The chemical problem at this site is that greasy and polar surfaces sit side by side. A binder has to cover hydrophobic side chains on helices and strands while satisfying exposed backbone groups and getting along with nearby charges. The target is a DUF4440 domain-containing protein from an unclassified Pedobacter, and the binder is a nanobody. All structures and binding effects here are computer predictions, not measurements.

Target sequence: MNREEDKQEAVKVVDQFYDRVAEGKYEAVDALFSSEFWKVTSKEKLHNLLIKKKEKLGKLNTKLLAKWETKRIESSNPSSNYALLYDNKYDKFEAKESFRLVMEKNQIKIIAFNINSDAFLQ

Starting nanobody: QVQLQESGGGLVQAGGSLRLSCAASGYTFSAYIMGWYRQAPGKEREFVAAISWSGRTKYADSVKGRFTISRDNAKNTVYLQMNSLKPEDTAVYYCAANPQNRGGEEYWGQGTQVTVSS

The predicted pose of the binder on its target:
């Protein structure tokens, strides 16, 4: 539970997410997401969210890992789960952004991504 | 994974008040925009209110001035204070996390019945 090395590995995946988003490389962002994520949303929906995120928030200025949790289930069918919460500051707004990640085929993949910001209040 | 449990529903007379609570379990409650939705028999589920992590709110026109959404991030709980209730407010009320998150999962409670008698 809550192993520092597991957190560090999950953070590397999220860093790639933020780097690719900042560069506008949305196709490259797709590769960071799990097959389970794609069962409930489309690539078009994710890309539209990321475009809207840039429009509403602007450029990411500060990202801060505020909270994290990791869990390994060691059994005949092992699994690894990661939860990361970021407190981010953008040009226009602050946002709390969360990631759930899983080990899939020996790679850490994002299975859920969420944005909580005043900019996204409907 | 997030689990949501509503409470506080019941029978109330028109003009009365009721306070709903939604207890959330899960790691990152503060990362969710929280909302209340309702569904009357034979109708589609409709938006009632939403609240961001900082406390900014949005309401459906039909409830503005009568309902107040709030959240307590320390207690992982969302509230809906319903005042000046009308028979047309009768519905099952659902708590939801990320009900409009198009890039991820959304979570719903099982609902709590509110019945407003004339």
């Amino acid at each position: 539970m809550n192993r520092e090395e597991d957190k560090q590995e999950a953070v590397k995946v999220v860093d790639q997410f933020y780097d690719r988003v900042a560069e506008g490389k949305y196709e490259a962002v797709d590769a960071l997401f799990s097959s389970e994520f794609w069962k409930v949303t489309s690539k078009e929906k994710l890309h539209n969210l990321l475009i809207k995120k840039k429009e509403k928030l602007g450029k990411l200025n500060t990202k801060l890992l505020a909270k994290w949790e990791t869990k390994r289930i060691e059994s005949s069918n092992p699994s690894s789960n990661y939860a990361l919460l970021y407190d981010n500051k953008y040009d226009k707004f602050e946002a709390k952004e969360s990631f759930r990640l899983v080990m899939e085929k020996n790679q850490i993949k994002i299975i859920a991504f969420n944005i909580n910001s005043d900019a996204f209040l409907q | 994974q997030v689990q949501l449990q509503e409470s506080g529903g019941g029978l109330v007379q028109a003009g009365g008040s009721l306070r709903l609570s939604c207890a959330a379990s899960g790691y990152t409650f503060s990362a969710y925009i929280m909302g209340w939705y309702r569904q009357a028999p034979g109708k589609e589920r409709e938006f009632v209110a939403a609240i961001s992590w900082s406390g900014r709110t949005k309401y459906a026109d039909s409830v503005k001035g009568r309902f107040t959404i709030s959240r307590d991030n320390a207690k992982n709980t969302v509230y809906l204070q319903m005042n000046s209730l009308k028979p047309e407010d009768t519905a099952v009320y659902y708590c939801a996390a990320n009900p409009q998150n198009r890039g991820g999962e959304e979570y719903w409670g099982q609902g709590t019945q509110v019945t407003v008698s004339s």

Numbering runs sequentially along each chain, with no antibody scheme. At the start, CDR1 lies across the target's strands, CDR2 reaches target Asp118 and Leu121, and CDR3 meets target Asn114 and Arg100. Each mutant is built on the best design so far, the incumbent, and compared with it.

Honestly, the mutant with phenylalanine in place of Tyr32 and valine in place of Ile51 looks like an improvement in predicted binding, and both changes stay. The CDR1 ring still rests on target Asn114, its backbone hydrogen-bonded to Asn116, so the hydroxyl seems dispensable. Position 51 in CDR2 only grazes target Leu121 either way. These contacts don't explain the gain.

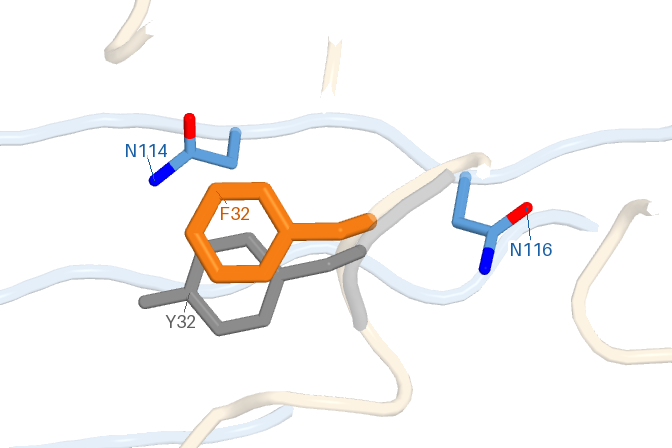
Phenylalanine in place of Tyr32 near target Asn114 and Asn116, with the old side chain gray, the new one orange and target residues blue. Each close-up shows one of several predicted models, with close polar atoms joined by dashes; the text goes by what most predictions agree on, which may be fewer bonds.

With arginine in place of Trp53 and leucine in place of Glu105, predicted affinity sinks far below the incumbent's, and no reliable binding pose emerges. Trp53 in CDR2 normally lies against target Lys96 and Asn116, where arginine would bring positive charge up to a lysine. Leucine also gives up CDR3's salt bridge to target Arg100. Either could be responsible.

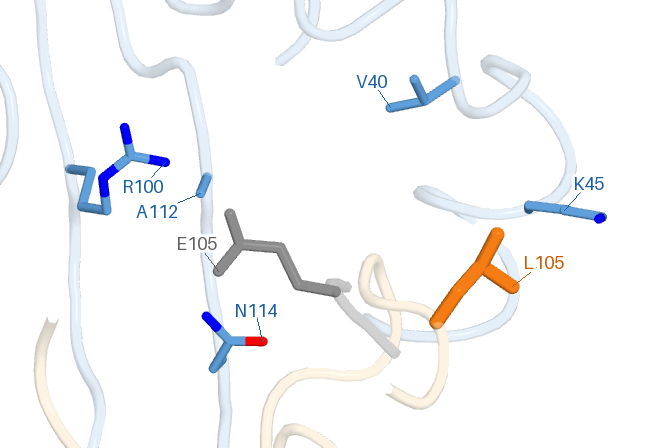
Leucine in place of Glu105, with target Arg100, Ala112 and Asn114.

Lysines in place of both Ser30 and Phe32, when put into the incumbent, shift predicted binding sharply for the worse, leaving no trustworthy pose. Both CDR1 positions normally hydrogen-bond to target Asn116 through their backbones. Lys30 would sit near target Lys96, while Lys32 replaces the ring covering target Asn114 with a flexible, charged chain that is probably costly to bury.

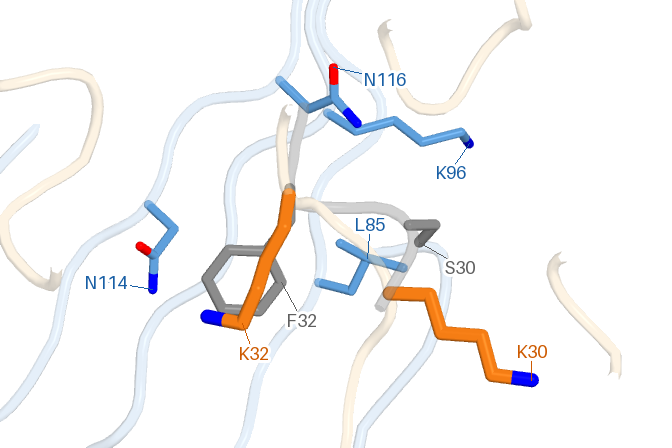
Lysines in place of Ser30 and Phe32, with target Lys96, Asn114 and Asn116.

If we introduce aspartate in place of Ser54 and asparagine in place of Arg102, we see much looser predicted binding and no dependable pose. Ser54 in CDR2 hydrogen-bonds to target Asp118, so the swap would set two carboxylates face to face. That is my main suspect, although CDR3 also loses an arginine that leans on target Leu49 and Phe120.

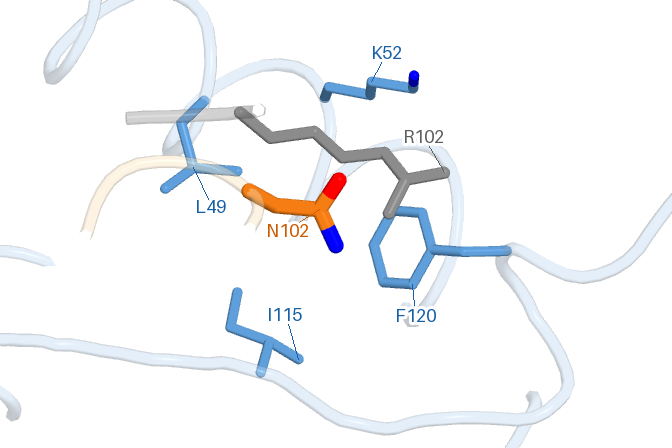
Asparagine in place of Arg102, with target Leu49 and Phe120.

Grafting tyrosine in place of Arg56 onto the incumbent improves its predicted grip, and this change carries forward. The CDR2 arginine touches target Asp118 and Leu121 without forming a salt bridge. Tyrosine keeps those contacts and adds packing and a hydrogen bond with target Gln122, although binder Ser52 slips off Leu121. A ring with a polar tip seems well matched to this mixed surface.

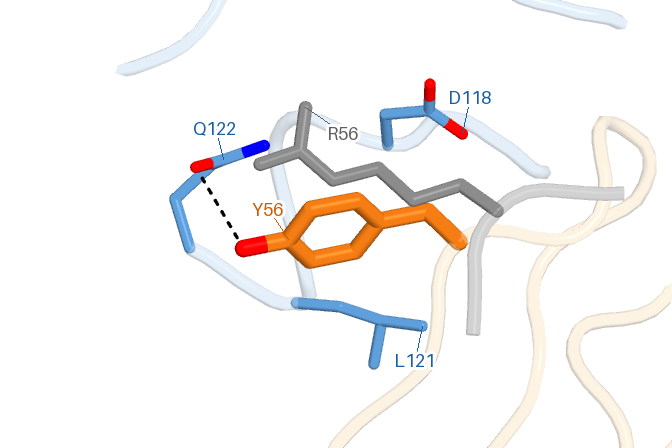
Tyrosine in place of Arg56, with target Asp118, Leu121 and Gln122.

Tryptophan in place of Tyr27, together with isoleucine in place of Asn98, gives a far worse binder by prediction. The larger CDR1 ring actually extends its packing to target Leu84 and Leu85 and hydrogen-bonds to Glu69. But Ile98 in CDR3 cannot replace the asparagine's hydrogen bond to target Asn114 and makes no lasting contact. Binder Trp53 also loses its backbone bond to target Asn116. The local gains apparently cannot pay for these losses.

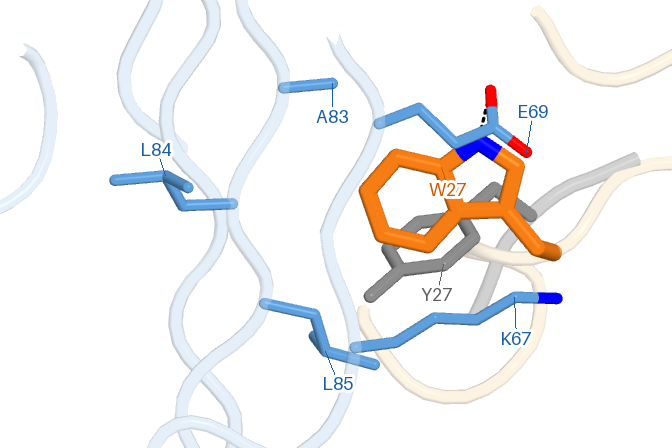
Tryptophan in place of Tyr27, with target Glu69, Leu84 and Leu85.

The mutant with threonine in place of Asn98 and phenylalanine in place of Gly103 looks like a big step backward in the model, which finds no convincing pose. Threonine may be too short to reach target Asn114. Gly103 pairs backbone to backbone with target Phe113, and a rigid ring could disturb that stretch of CDR3. The two effects can't be separated.

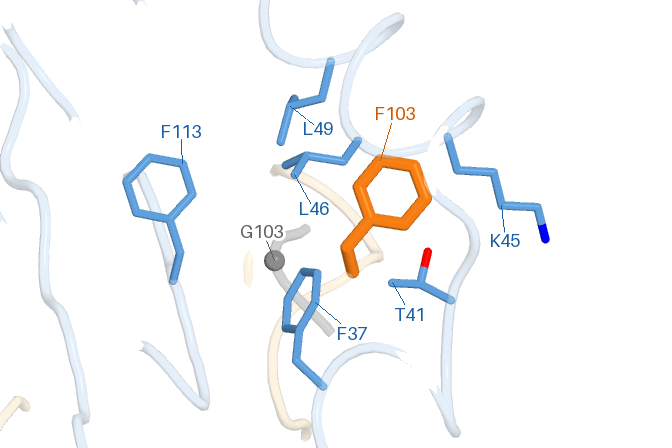
Phenylalanine in place of Gly103, with target Phe37, Leu49 and Phe113.

With asparagine in place of Tyr27, predicted affinity stays about level, so the incumbent stands. Packing against target Lys67, Glu69 and Ala83 gives way to a hydrogen bond with Glu69, and binder Arg102 comes off target Phe120. This CDR1 position apparently doesn't require a ring.

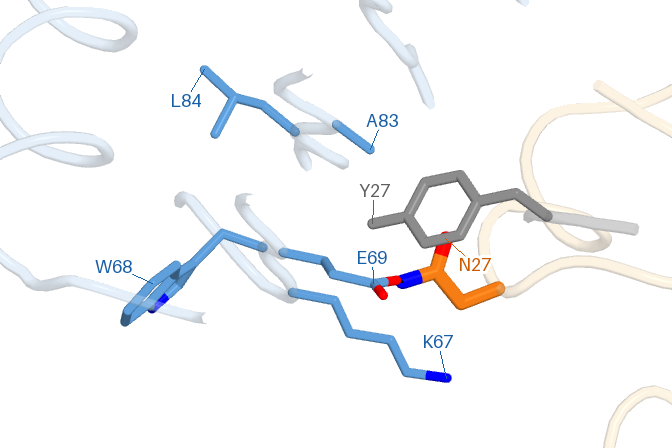
Asparagine in place of Tyr27, with target Lys67, Glu69 and Ala83.

Arginine in place of Ser30 leaves predicted binding roughly where it was and is not kept. It retains the backbone bond to target Asn116 and gains packing on Leu85 and a salt bridge with Asp87, but it also sits close to positively charged Lys96. Attraction and repulsion may cancel. Since position 30 tolerates a cation, Lys32 becomes the likelier culprit in the double-lysine mutant.

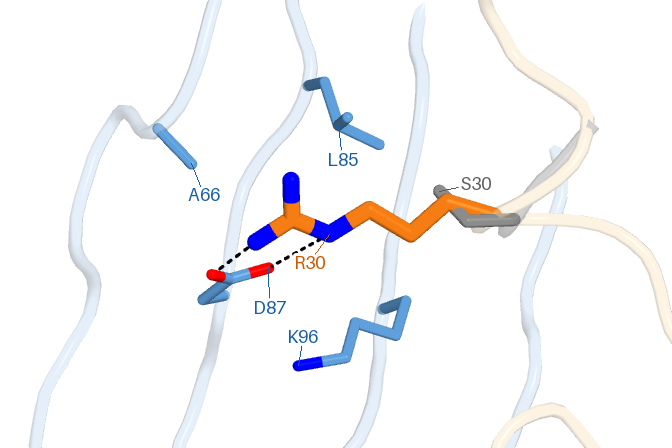
Arginine in place of Ser30, with target Leu85, Asp87 and Lys96.

Introduce tyrosine in place of Thr28, threonine in place of Ser30 and arginine in place of Glu105, and we see much tighter predicted binding. All three join the incumbent. Where Thr28 touches target Ser98, tyrosine spreads over Lys67, Ala83, Leu84 and Leu85. Thr30 keeps the backbone bond to target Asn116. Arg105 settles on target Val40, giving up the Arg100 salt bridge, and binder Gly103 gains a backbone bond with target Ile115.

Covering the hydrophobic strand patch is an appealing explanation, but no change is isolated. The salt bridge is evidently expendable here, which casts more suspicion on the earlier loss of Trp53.

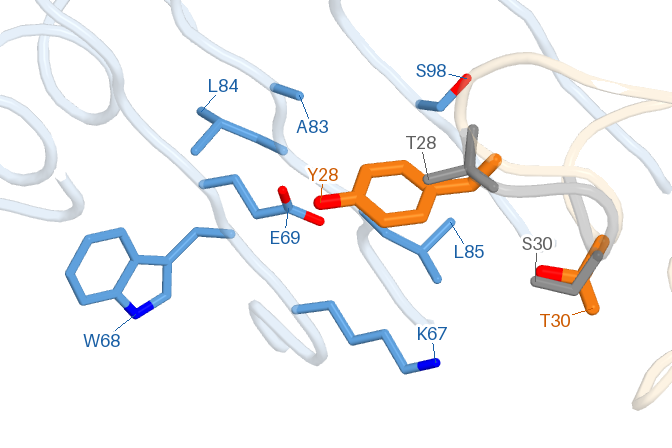
Tyrosine in place of Thr28 and threonine in place of Ser30, with target Lys67, Ala83, Leu84 and Leu85.

Grafting on valines in place of Tyr28 and Phe32, plus lysine in place of Tyr56, greatly loosens the predicted grip, and no credible pose remains. This strips rings from the target's Leu85 patch, from Asn114 and from Leu121 all at once. Valine probably covers too little surface, but the blame can't be divided.

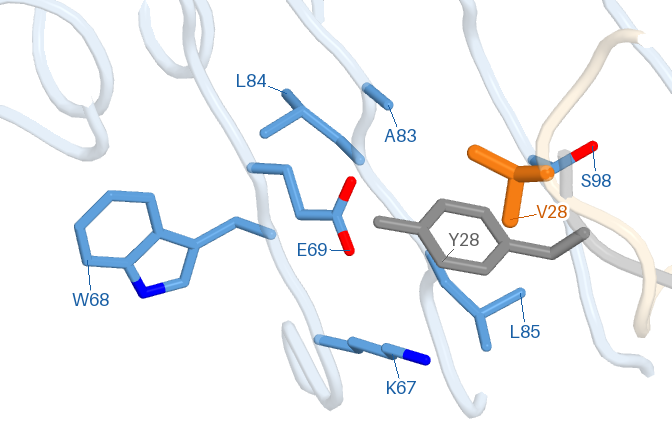
Valine in place of Tyr28, with target Lys67, Ala83, Leu84 and Leu85.

Leucine in place of Tyr28, tyrosine in place of Ser54 and alanine in place of Gly104 together make a much poorer predicted binder. Leu28 finds no stable contact, suggesting that hydrophobicity alone isn't enough there. Tyr54 trades the hydrogen bond to target Asp118 for bonds to the Ala95 and Lys96 backbone, and the whole pose shifts. Ala104 in CDR3, like the glycine, only brushes the target.

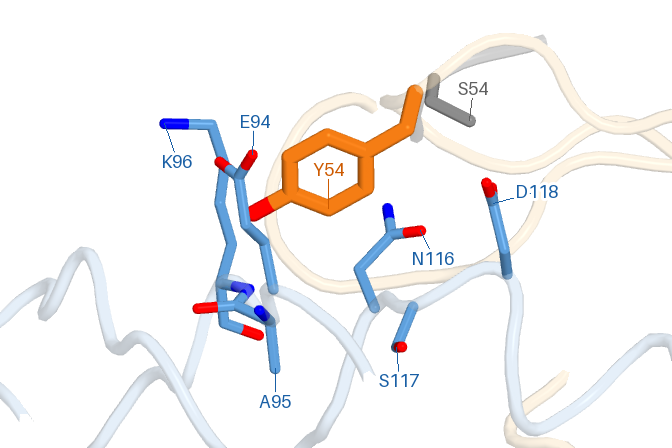
Tyrosine in place of Ser54, with target Ala95, Lys96 and Asp118.

Honestly, the mutant with tryptophan in place of Ser54 looks like a major step backward, with no reliable pose predicted. This time a single change is responsible. Serine's small hydroxyl bonds neatly to target Asp118, and an indole probably crowds the spot. A need for something small and uncharged would fit the aspartate and tyrosine results too.

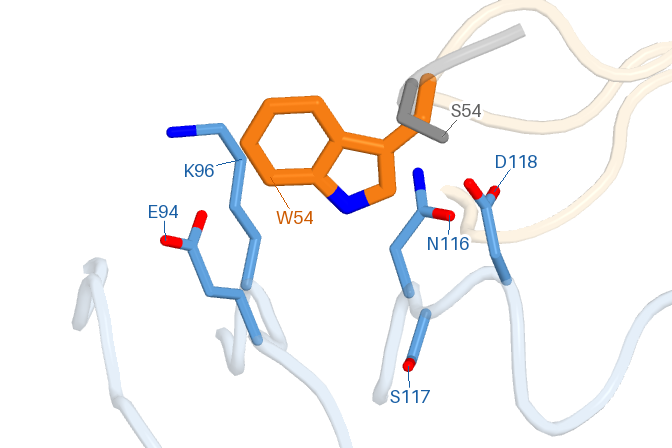
Tryptophan in place of Ser54, with target Asn116, Ser117 and Asp118.

With histidine in place of Arg102 and isoleucine in place of Gly103, predicted affinity stays about level, and neither is kept. Position 102 is marginal before and after. Ile103 nestles among target Phe37, Lys45, Leu46, Leu49 and Phe113, and its backbone pairs with Phe113 instead of Ile115. Meanwhile binder Asn98 loses its bond to target Asn114 and Arg105 leaves Val40, perhaps offsetting the new packing. So position 103 can accept some bulk.

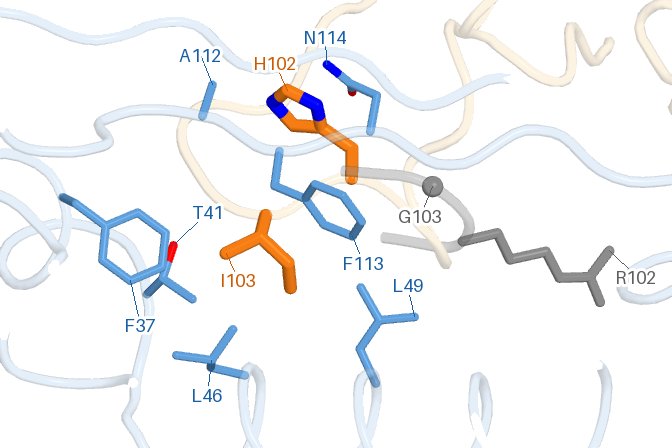
Histidine in place of Arg102 and isoleucine in place of Gly103, with target Phe37, Leu49 and Phe113.

Leucine in place of Ile33 and threonine in place of Arg102, when put into the incumbent, shift predicted binding favorably, and both stay. Leu33 in CDR1 keeps touching target Asn116 and moves from Phe120 to Leu121. Thr102 replaces a loosely engaged arginine, rests on target Phe120 and takes over from Gly103 the backbone bond with Ile115. Binder Gln100 and Asn101 also gain contacts with target Lys52 and Lys45, respectively. CDR3 may be better seated, though the credit belongs to the pair.

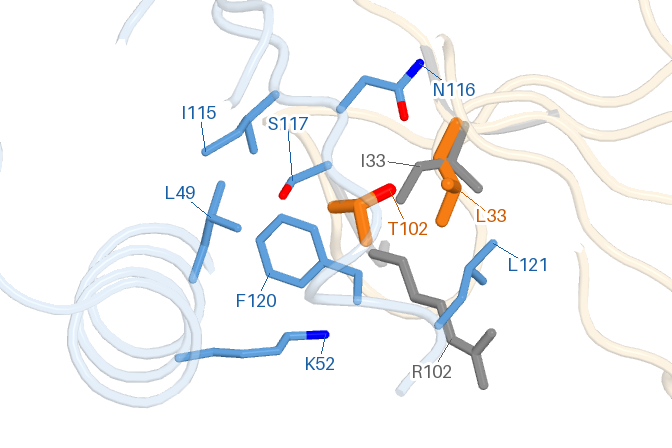
Leucine in place of Ile33 and threonine in place of Arg102, with target Ile115, Phe120 and Leu121.

If we introduce lysine in place of Tyr28 and tyrosine in place of Leu33, we see far looser predicted binding. Lys28 forms a salt bridge with target Glu69 but abandons the patch around Leu85, and binder Tyr27 and Thr30 lose packing too. Tyr33 adds contact with target Phe120 and a bond to the Ser117 backbone. Losing the ring at 28 is the likelier cause, though Tyr33 could also be displacing CDR1.

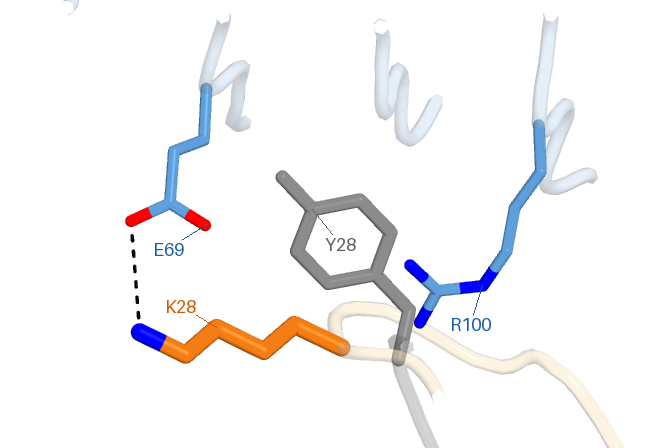
Lysine in place of Tyr28, with target Glu69 and Arg100.

The best design overall therefore carries Tyr28, Thr30, Phe32, Leu33, Val51, Tyr56, Thr102 and Arg105. It is predicted to bind far better than the starting nanobody, with a confidently modelled interface.

Final nanobody: QVQLQESGGGLVQAGGSLRLSCAASGYYFTAFLMGWYRQAPGKEREFVAAVSWSGYTKYADSVKGRFTISRDNAKNTVYLQMNSLKPEDTAVYYCAANPQNTGGREYWGQGTQVTVSS

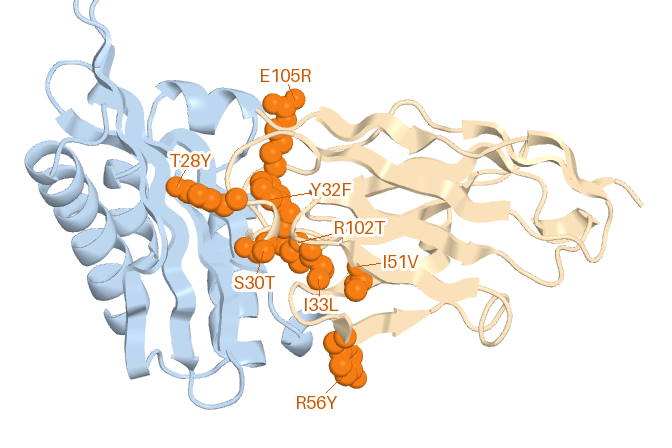
The final complex, with the target pale blue, the binder pale orange and side chains that differ from the start as orange spheres.

The predictions favor a binder that hydrogen-bonds along the target's strand from Phe113 to Asn116, using the backbones of positions 30, 32, 53, 102 and 104, helped by the Asn98 side chain. Around that core they favor aromatics: tyrosine at 28 over target Ala83 to Leu85, phenylalanine at 32 on Asn114, tryptophan at 53 against Lys96, and tyrosine at 56 by Leu121 and Gln122. Target Asp118 is best served by a small hydroxyl at binder position 54, while leucine at 33 and threonine at 102 suit target Leu121 and Phe120. Binder positions 27 and 30 are more forgiving.

Avoid bulk at 54, and probably negative charge there too. Be wary of replacing Asn98 or trading those four rings for small or charged side chains, although that evidence comes from combined changes. On this target, a new salt bridge alone is no reason to expect tighter binding.